Side-chain edits in a minibinder against endoribonuclease YbeY

The target was endoribonuclease YbeY from unclassified Candidatus Rokubacteria, with the sequence: MAATVVNRQRRVALSPARLARAAERALAAVGRPAGDVEVLVADDDGIRRLNDAYRGVRRRTDVLAFPLEAPDLPSPLVGQVVISAETARRQARRLGVPLGAELELLVTHGVLHLVGWDDRDPVEAGLMHERERAILGAAGRGTPARLWRGLLA

The starting minibinder had the sequence: MTEEEAEQLAREAFAAFSTRPPEEVAEAAMRRFNLEDLSPEDRALFVMRAVVFLGLFLDAEGEEPTPSELRYLRRFVRDLERLAEARR

Predicted structure:
Amino acid sequence: MAATVVNRQRRVALSPARLARAAERALAAVGRPAGDVEVLVADDDGIRRLNDAYRGVRRRTDVLAFPLEAPDLPSPLVGQVVISAETARRQARRLGVPLGAELELLVTHGVLHLVGWDDRDPVEAGLMHERERAILGAAGRGTPARLWRGLLA
Amino acid sequence: MTEEEAEQLAREAFAAFSTRPPEEVAEAAMRRFNLEDLSPEDRALFVMRAVVFLGLFLDAEGEEPTPSELRYLRRFVRDLERLAEARR
């Protein structure tokens, strides 16, 4: 498996390697251990432009997911996840959690969308959030409980 | 194809994304690999992949891709090659 992180913003300090590892763990957890994912870290303007151009995945201001699996393609590429670093920083501040934890959640959330998880319906959203919690908790990282309050609201 | 051929095509794709709409780049790529008869779903997938980089390439002022961009574009080229092989 491979996660490629392309960071095209300089306003928010972050660890591309940490994001890549979070994406790889999420891929393994959803049955894509040999899969590839591309994580693009943009500023607010960049994610807004992509959101305006494409609305094939449920709209969010902090993460977009572009599934690229196709039955006829011999490719390990599962899809693309686009994260707004500035929006992630604002959300992490609002919740009182480290930015790194918020970014790992957004990457995990994006990967779940790539493989068909959905959060438009409240029941499905709850199941998706439980799965995200399980994936992040299994990594052995201390996940702040306040991180999940943003999802439950 | 060889690694050198994939590298060259990836650099050509980067240059095209800097100056042309991603739909045109995707269509030209499909013609180059003889994939003009892809299903609407497969065409949409390749166009979507190209458009995601629009925000990245619109801000690029240099003429050289970063290592991460080059790895992405080489993978894109190889995916087209694999699709072409699978359809024959």
């Amino acid at each position: 498996m491979a996660a490629t992180v392309v960071n095209r913003q300089r306003r928010v300090a972050l660890s591309p390697a940490r994001l890549a590892r979070a994406a790889e763990r999420a891929l393994a957890a959803v049955g894509r251990p040999a899969g590839d994912v591309e994580v693009l870290v943009a500023d607010d303007d960049g994610i807004r432009r992509l959101n305006d151009a494409y609305r094939g995945v449920r709209r969010r201001t902090d993460v977009l997911a572009f599934p690229l699996e196709a039955p006829d393609l011999p490719s390990p590429l599962v899809g693309q996840v686009v994260i707004s670093a500035e929006t992630a920083r604002r959300q992490a501040r609002r919740l009182g959690v480290p930015l790194g934890a918020e970014l790992e959640l957004l990457v995990t959330h994006g990967v779940l969308h790539l493989v068909g998880w959905d959060d438009r319906d409240p029941v499905e959203a709850g199941l998706m959030h439980e799965r995200e919690r399980a994936i992040l908790g299994a990594a052995g990282r201390g996940t702040p409980a306040r991180l999940w309050r943003g999802l439950l609201a | 194809m060889t690694e050198e051929e994939a590298e060259q095509l990836a650099r050509e794709a980067f240059a095209a994304f800097s100056t042309r709409p991603p739909e045109e780049v995707a269509e030209a790529a499909m013609r180059r690999f003889n994939l003009e008869d892809l299903s609407p779903e497969d065409r949409a997938l390749f166009v979507m992949r190209a458009v995601v980089f629009l925000g990245l390439f619109l801000d690029a002022e240099g003429e050289e891709p970063t290592p991460s961009e080059l790895r992405y574009l080489r993978r894109f080229v190889r995916d087209l090659e694999r699709l072409a092989e699978a359809r024959r």

All structures and binding outcomes described here were predicted by computation, and none came from an experiment.

The first round changed Y to V at position 72, in the binder's fourth helix, and the predicted effect was strongly positive. The starting design could not be placed reliably on the target, whereas the variant docked with V72 against target strand residues T4 and E38. A compact side chain probably fitted where the tyrosine ring could not. This variant became the parent, the design on which further edits were made.

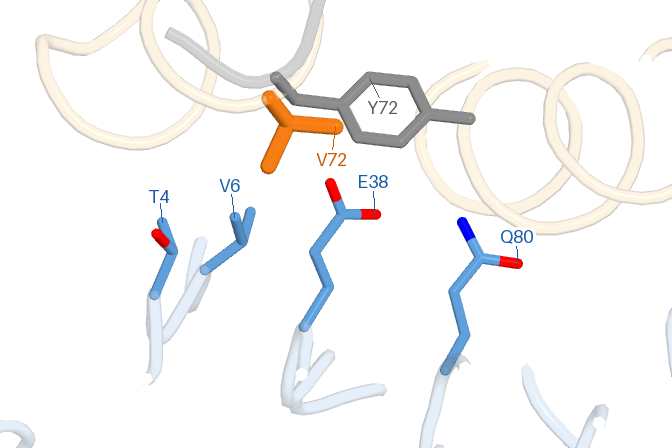
Y to V at position 72, with the old side chain in gray, the new one in orange and target T4, V6, E38 and Q80 in blue. Only one of the repeated predictions is pictured each time, with dashes for its possible hydrogen bonds; the text goes by what most predictions agree on, which may be fewer bonds.

Round two changed D to L at position 42, in the third helix, with no appreciable predicted effect. The aspartate had lain near the similarly charged target D72, while leucine only grazed target A70, D72 and L73. Any relief of repulsion may have been offset by contacts lost at target V6 and R8. The parent was kept.

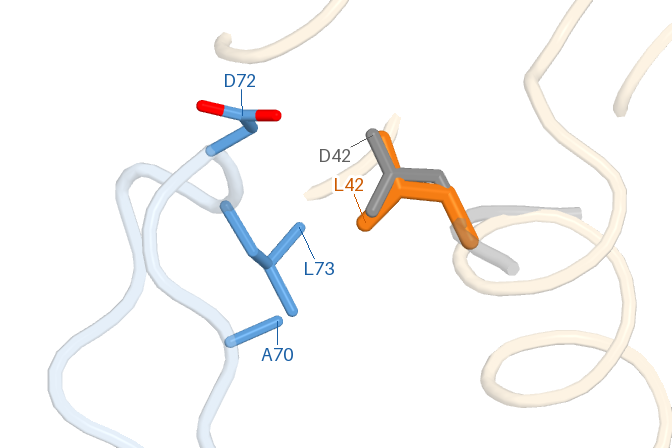
D to L at position 42, with target A70, D72 and L73.

Changing F to W at position 57, in the third helix, left the design level with the parent in silico and was not adopted. Phenylalanine had rested on target V6 and R8. Tryptophan kept only R8, while binder L58 gained contact with target R49, an apparently even exchange.

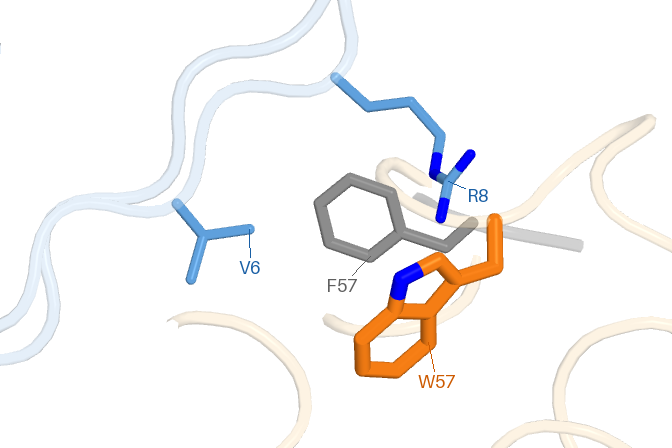
F to W at position 57, with target V6 and R8.

The fourth round, M to Q at position 48 in the third helix, was expected to hurt binding. Glutamine lay against target Y54 and F66, as methionine had, and added a hydrogen bond to the backbone of target P67. That bond probably did not repay the cost of placing a polar amide against aromatic rings, and methionine stayed.

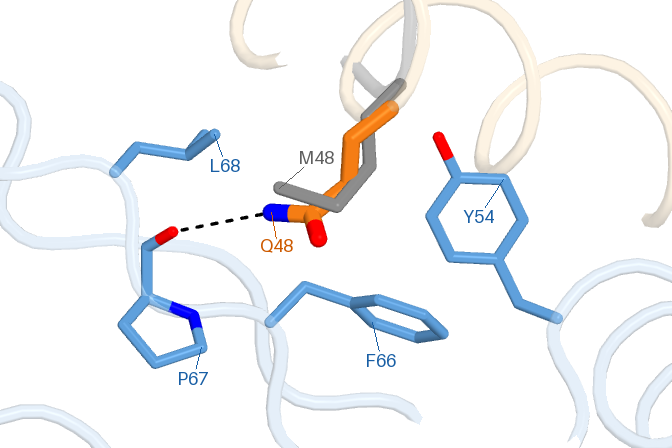
M to Q at position 48, with target Y54, F66, P67 and L68.

With V to K at position 72, the design underperformed the parent in silico by a wide margin. Valine's fit against target T4 and E38 gave way to a complex with no dependable arrangement. Although lysine might have paired with E38, it seemed, like tyrosine, too large for the site, and was rejected.

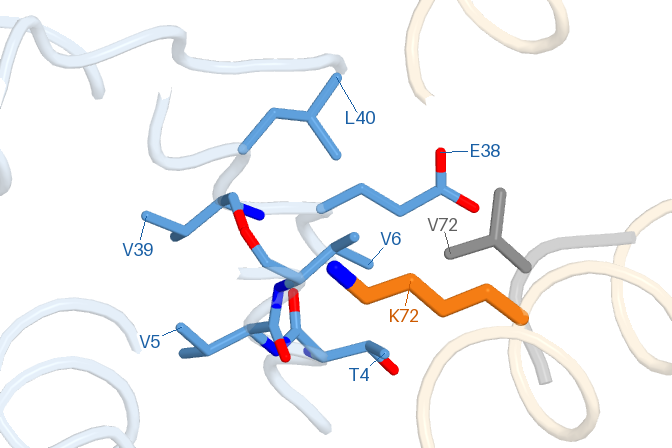
V to K at position 72, laid onto the parent's pose, with target T4, V5, V6, E38, V39 and L40.

Round six changed E to W at position 69, in the fourth helix, and the predicted effect was strongly negative. Tryptophan preserved contact with target V6 but gave up the glutamate's salt bridge to target R8, and binder A60 and E64 also lost hold of that arginine. Charge pairing appeared to matter more here than added bulk, and glutamate was retained.

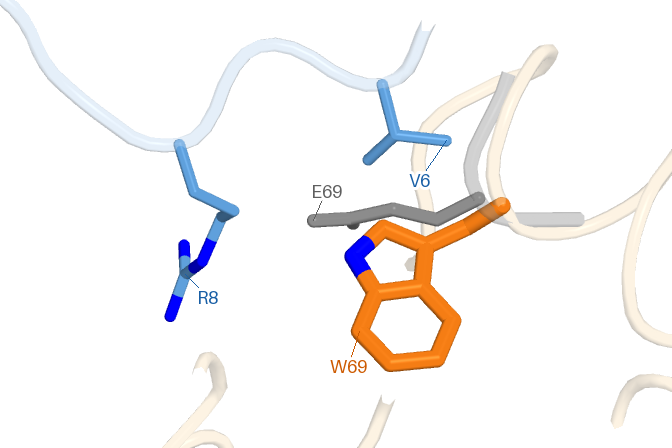
E to W at position 69, with target V6 and R8.

Round seven combined two third-helix edits, D to L at position 42 and L to S at position 58, and the pair outperformed the parent in silico. L42 again replaced a charge conflict at target D72 with glancing contacts. S58 formed a hydrogen bond to target R49, where leucine had had no consistent partner. Target R8 also exchanged its contacts with binder A60 and E64 for packing and a backbone hydrogen bond from L56 and a salt bridge from D59. Since the edit at 42 had been neutral alone, serine was the likelier cause, though the two may have cooperated. Both were carried forward.

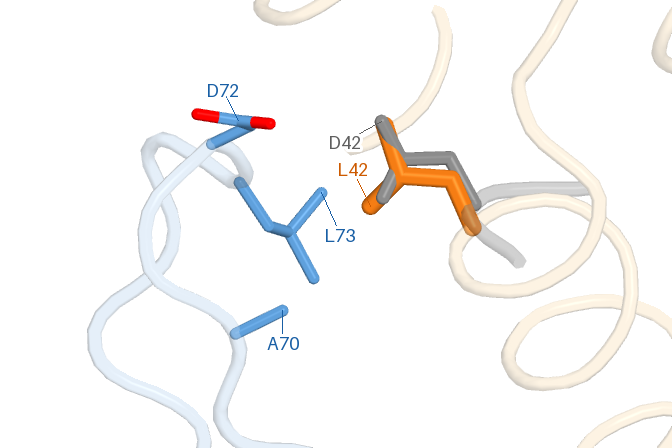
D to L at position 42, one of the paired edits, with target A70, D72 and L73.

A negative predicted effect followed the change of E to R at position 63, in the loop between the third and fourth helices. The glutamate had formed a salt bridge with target R8, and arginine put a positive charge beside it, presumably turning attraction into repulsion. The edit was dropped.

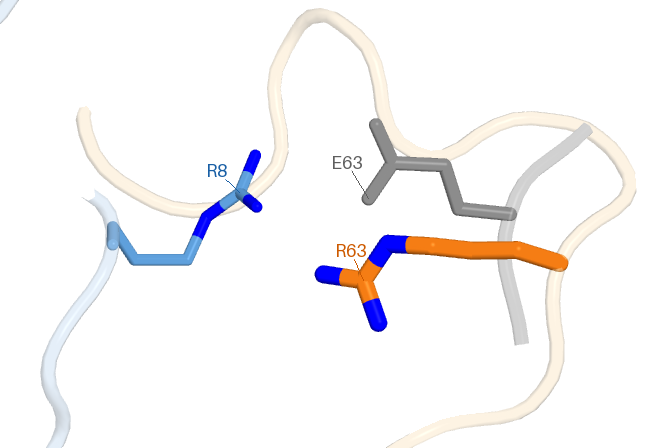
E to R at position 63, with target R8.

In round nine, L to W at position 54, in the third helix, was expected to help binding. Leucine had scarcely reached target R49, whereas tryptophan lay against it, and binder D59 gained a salt bridge to the same residue. A broad indole ring suits arginine's flat, charged end, which may have outweighed the loss of contact between binder M48 and target Y54. This variant became the parent.

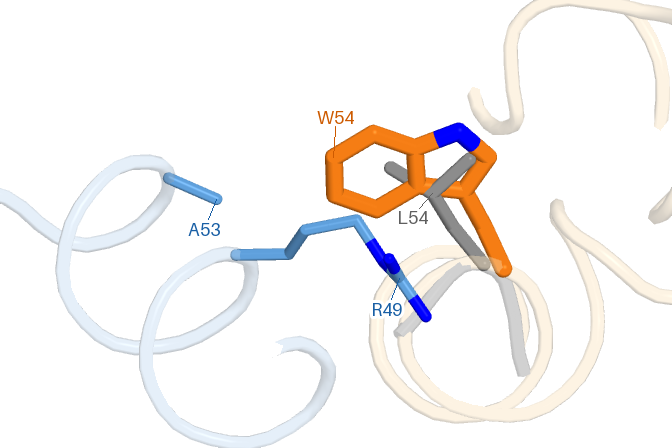
L to W at position 54, with target R49 and A53.

The next edit, L to Y at position 83 in the fourth helix, was neutral in silico and was not kept. Tyrosine held leucine's contact with target P74 and added target L73, while binder R82 also settled against P74. This target loop seemed to accept a larger side chain without rewarding it.

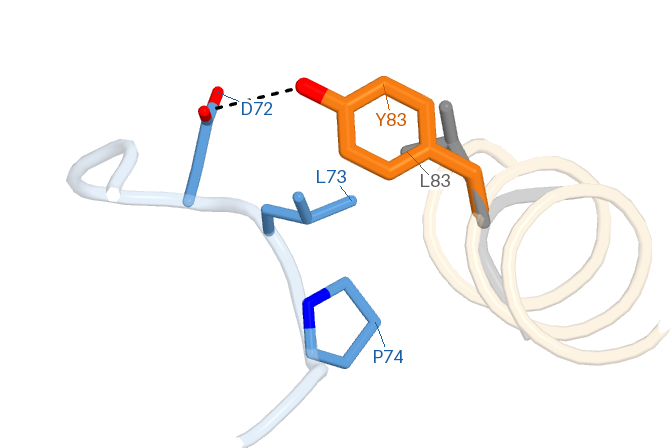
L to Y at position 83, with target D72, L73 and P74.

Changing F to R at position 53, in the third helix, was expected to hurt binding severely. Phenylalanine had only brushed target E38 and Q80, and arginine gained a salt bridge to E38, so the contacts did not explain the result. Partial burial of a charge or poorer packing within the binder may have been responsible. Phenylalanine remained.

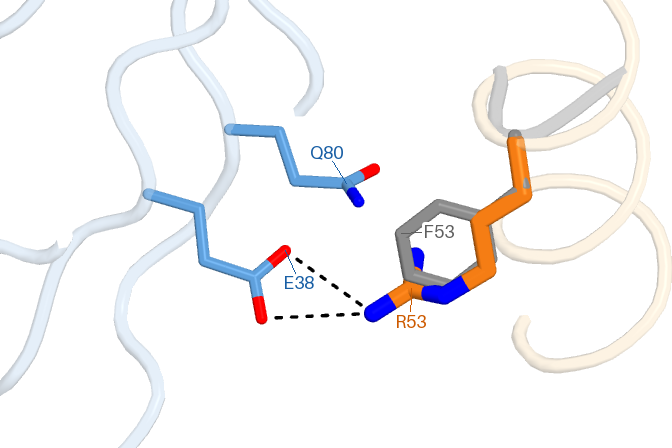
F to R at position 53, with target E38 and Q80.

Round twelve paired L to H at position 42 with V to I at position 72, and the predicted effect was negligible. Histidine kept leucine's contact with target D72, added target L73 and hydrogen-bonded to the backbone of target P71. Isoleucine, like valine, met target T4, V6 and E38, suggesting room for a slightly larger branched residue. Neither edit was tested alone or carried forward.

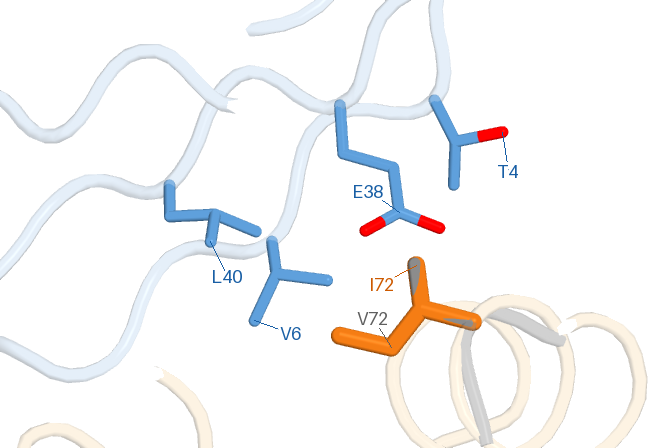
V to I at position 72, with target T4, V6, E38 and L40.

A variant with V to L at position 52, in the third helix, and D to S at position 79, in the fourth, underperformed in silico and was set aside. Leucine extended valine's contacts with target F66 and Q80 to L50 and V82, but serine lost the aspartate's hydrogen bond to target S75. The salt bridge from binder D59 to target R49 also disappeared. Crowding at 52, the missing bond at 79, or both could have been to blame.

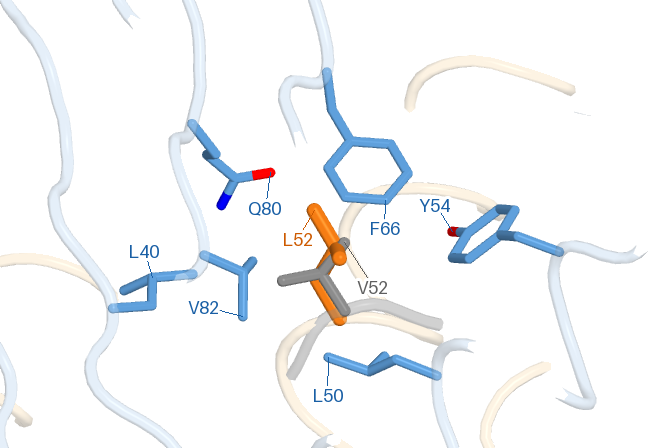
V to L at position 52, with target L40, L50, Y54, F66, Q80 and V82.

In round fourteen, L to R at position 45, in the third helix, was expected neither to help nor to hurt. Arginine preserved contact with target L68, reached target A70 and hydrogen-bonded to the target backbone at L68 and E69. Those bonds may merely have replaced bonds to water, and the parent stood.

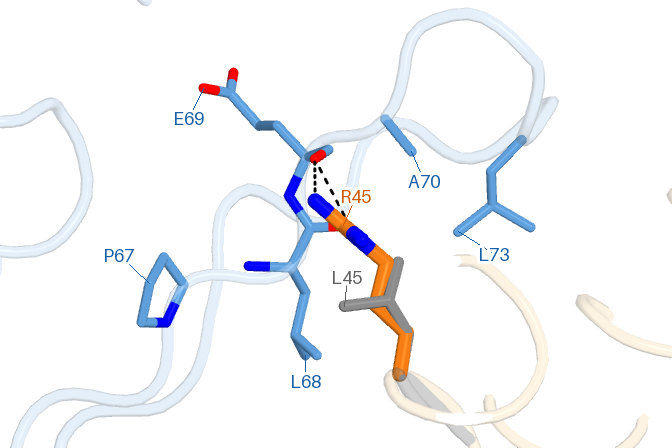
L to R at position 45, with target P67, L68, E69, A70 and L73.

The prediction hardly moved for R to G at position 82, in the fourth helix. Both residues made only marginal contact with target P74, so the arginine side chain probably contributed little. The edit was not taken up.

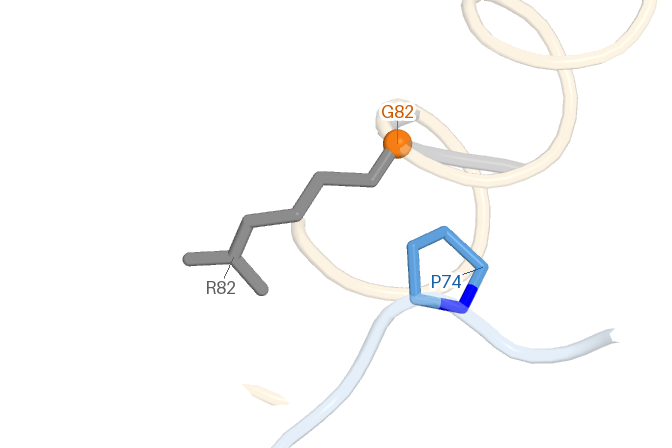
R to G at position 82, with target P74.

Round sixteen changed L to K at position 83, with a strongly negative predicted effect. Lysine lay against target L73 but lost target P74, which both leucine and tyrosine had covered. An uncharged surface against that proline therefore seemed important, and leucine was kept.

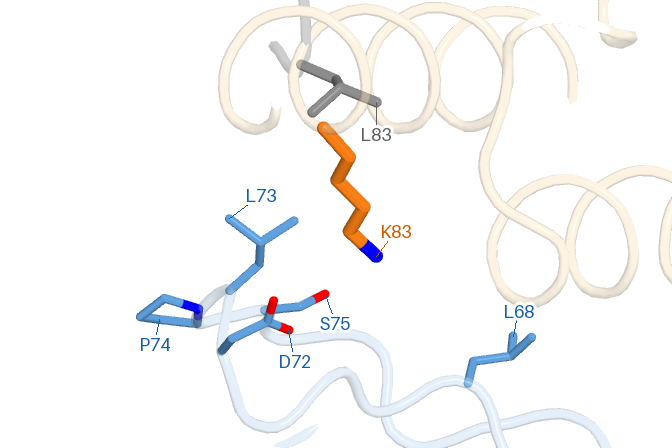
L to K at position 83, with target L68, D72, L73, P74 and S75.

The best design overall was the parent from round nine, carrying L42, W54, S58 and V72. It far outperformed the start in silico and had a confidently modelled interface. Its sequence was: MTEEEAEQLAREAFAAFSTRPPEEVAEAAMRRFNLEDLSPELRALFVMRAVVFWGLFSDAEGEEPTPSELRVLRRFVRDLERLAEARR

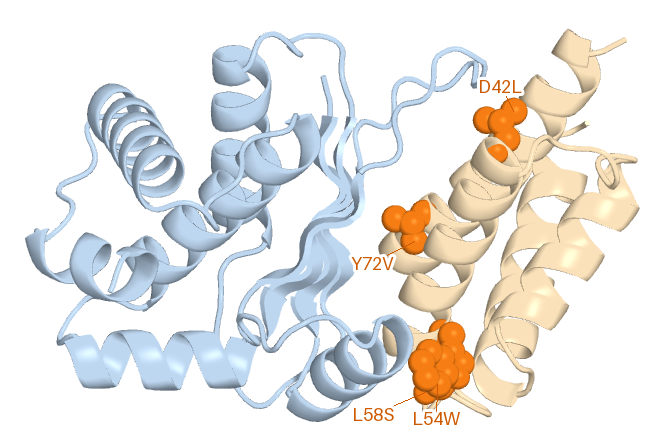
The whole final complex, with the target in pale blue, the binder in pale orange and the side chains that differ from the start as orange spheres.

The predictions favored a binder that met YbeY through its third and fourth helices and the loop between them. The clearest preference was for a compact, branched, nonpolar residue at position 72, against target T4, V6 and E38. Target R8 was best served by acidic residues at 63 and 69, and target R49 by tryptophan at 54 and probably a small hydrogen-bonding residue at 58, with binder D59 bridging both arginines. Nonpolar surface was favored at 48, against target F66, and at 83, against target P74. The modelled interface also included binder V52 against target F66 and Q80, binder R75 paired with target D36 and E38, and binder D79 bonded to target S75, although their separate contributions were not established.

Positions 42, 45, 57 and 82 tolerated the substitutions tried, and extra contacts alone did not ensure better predicted binding. The predictions disfavored tyrosine or lysine at 72, tryptophan at 69, glutamine at 48, leucine at 52 combined with serine at 79, and a positive charge at 53, 63 or 83.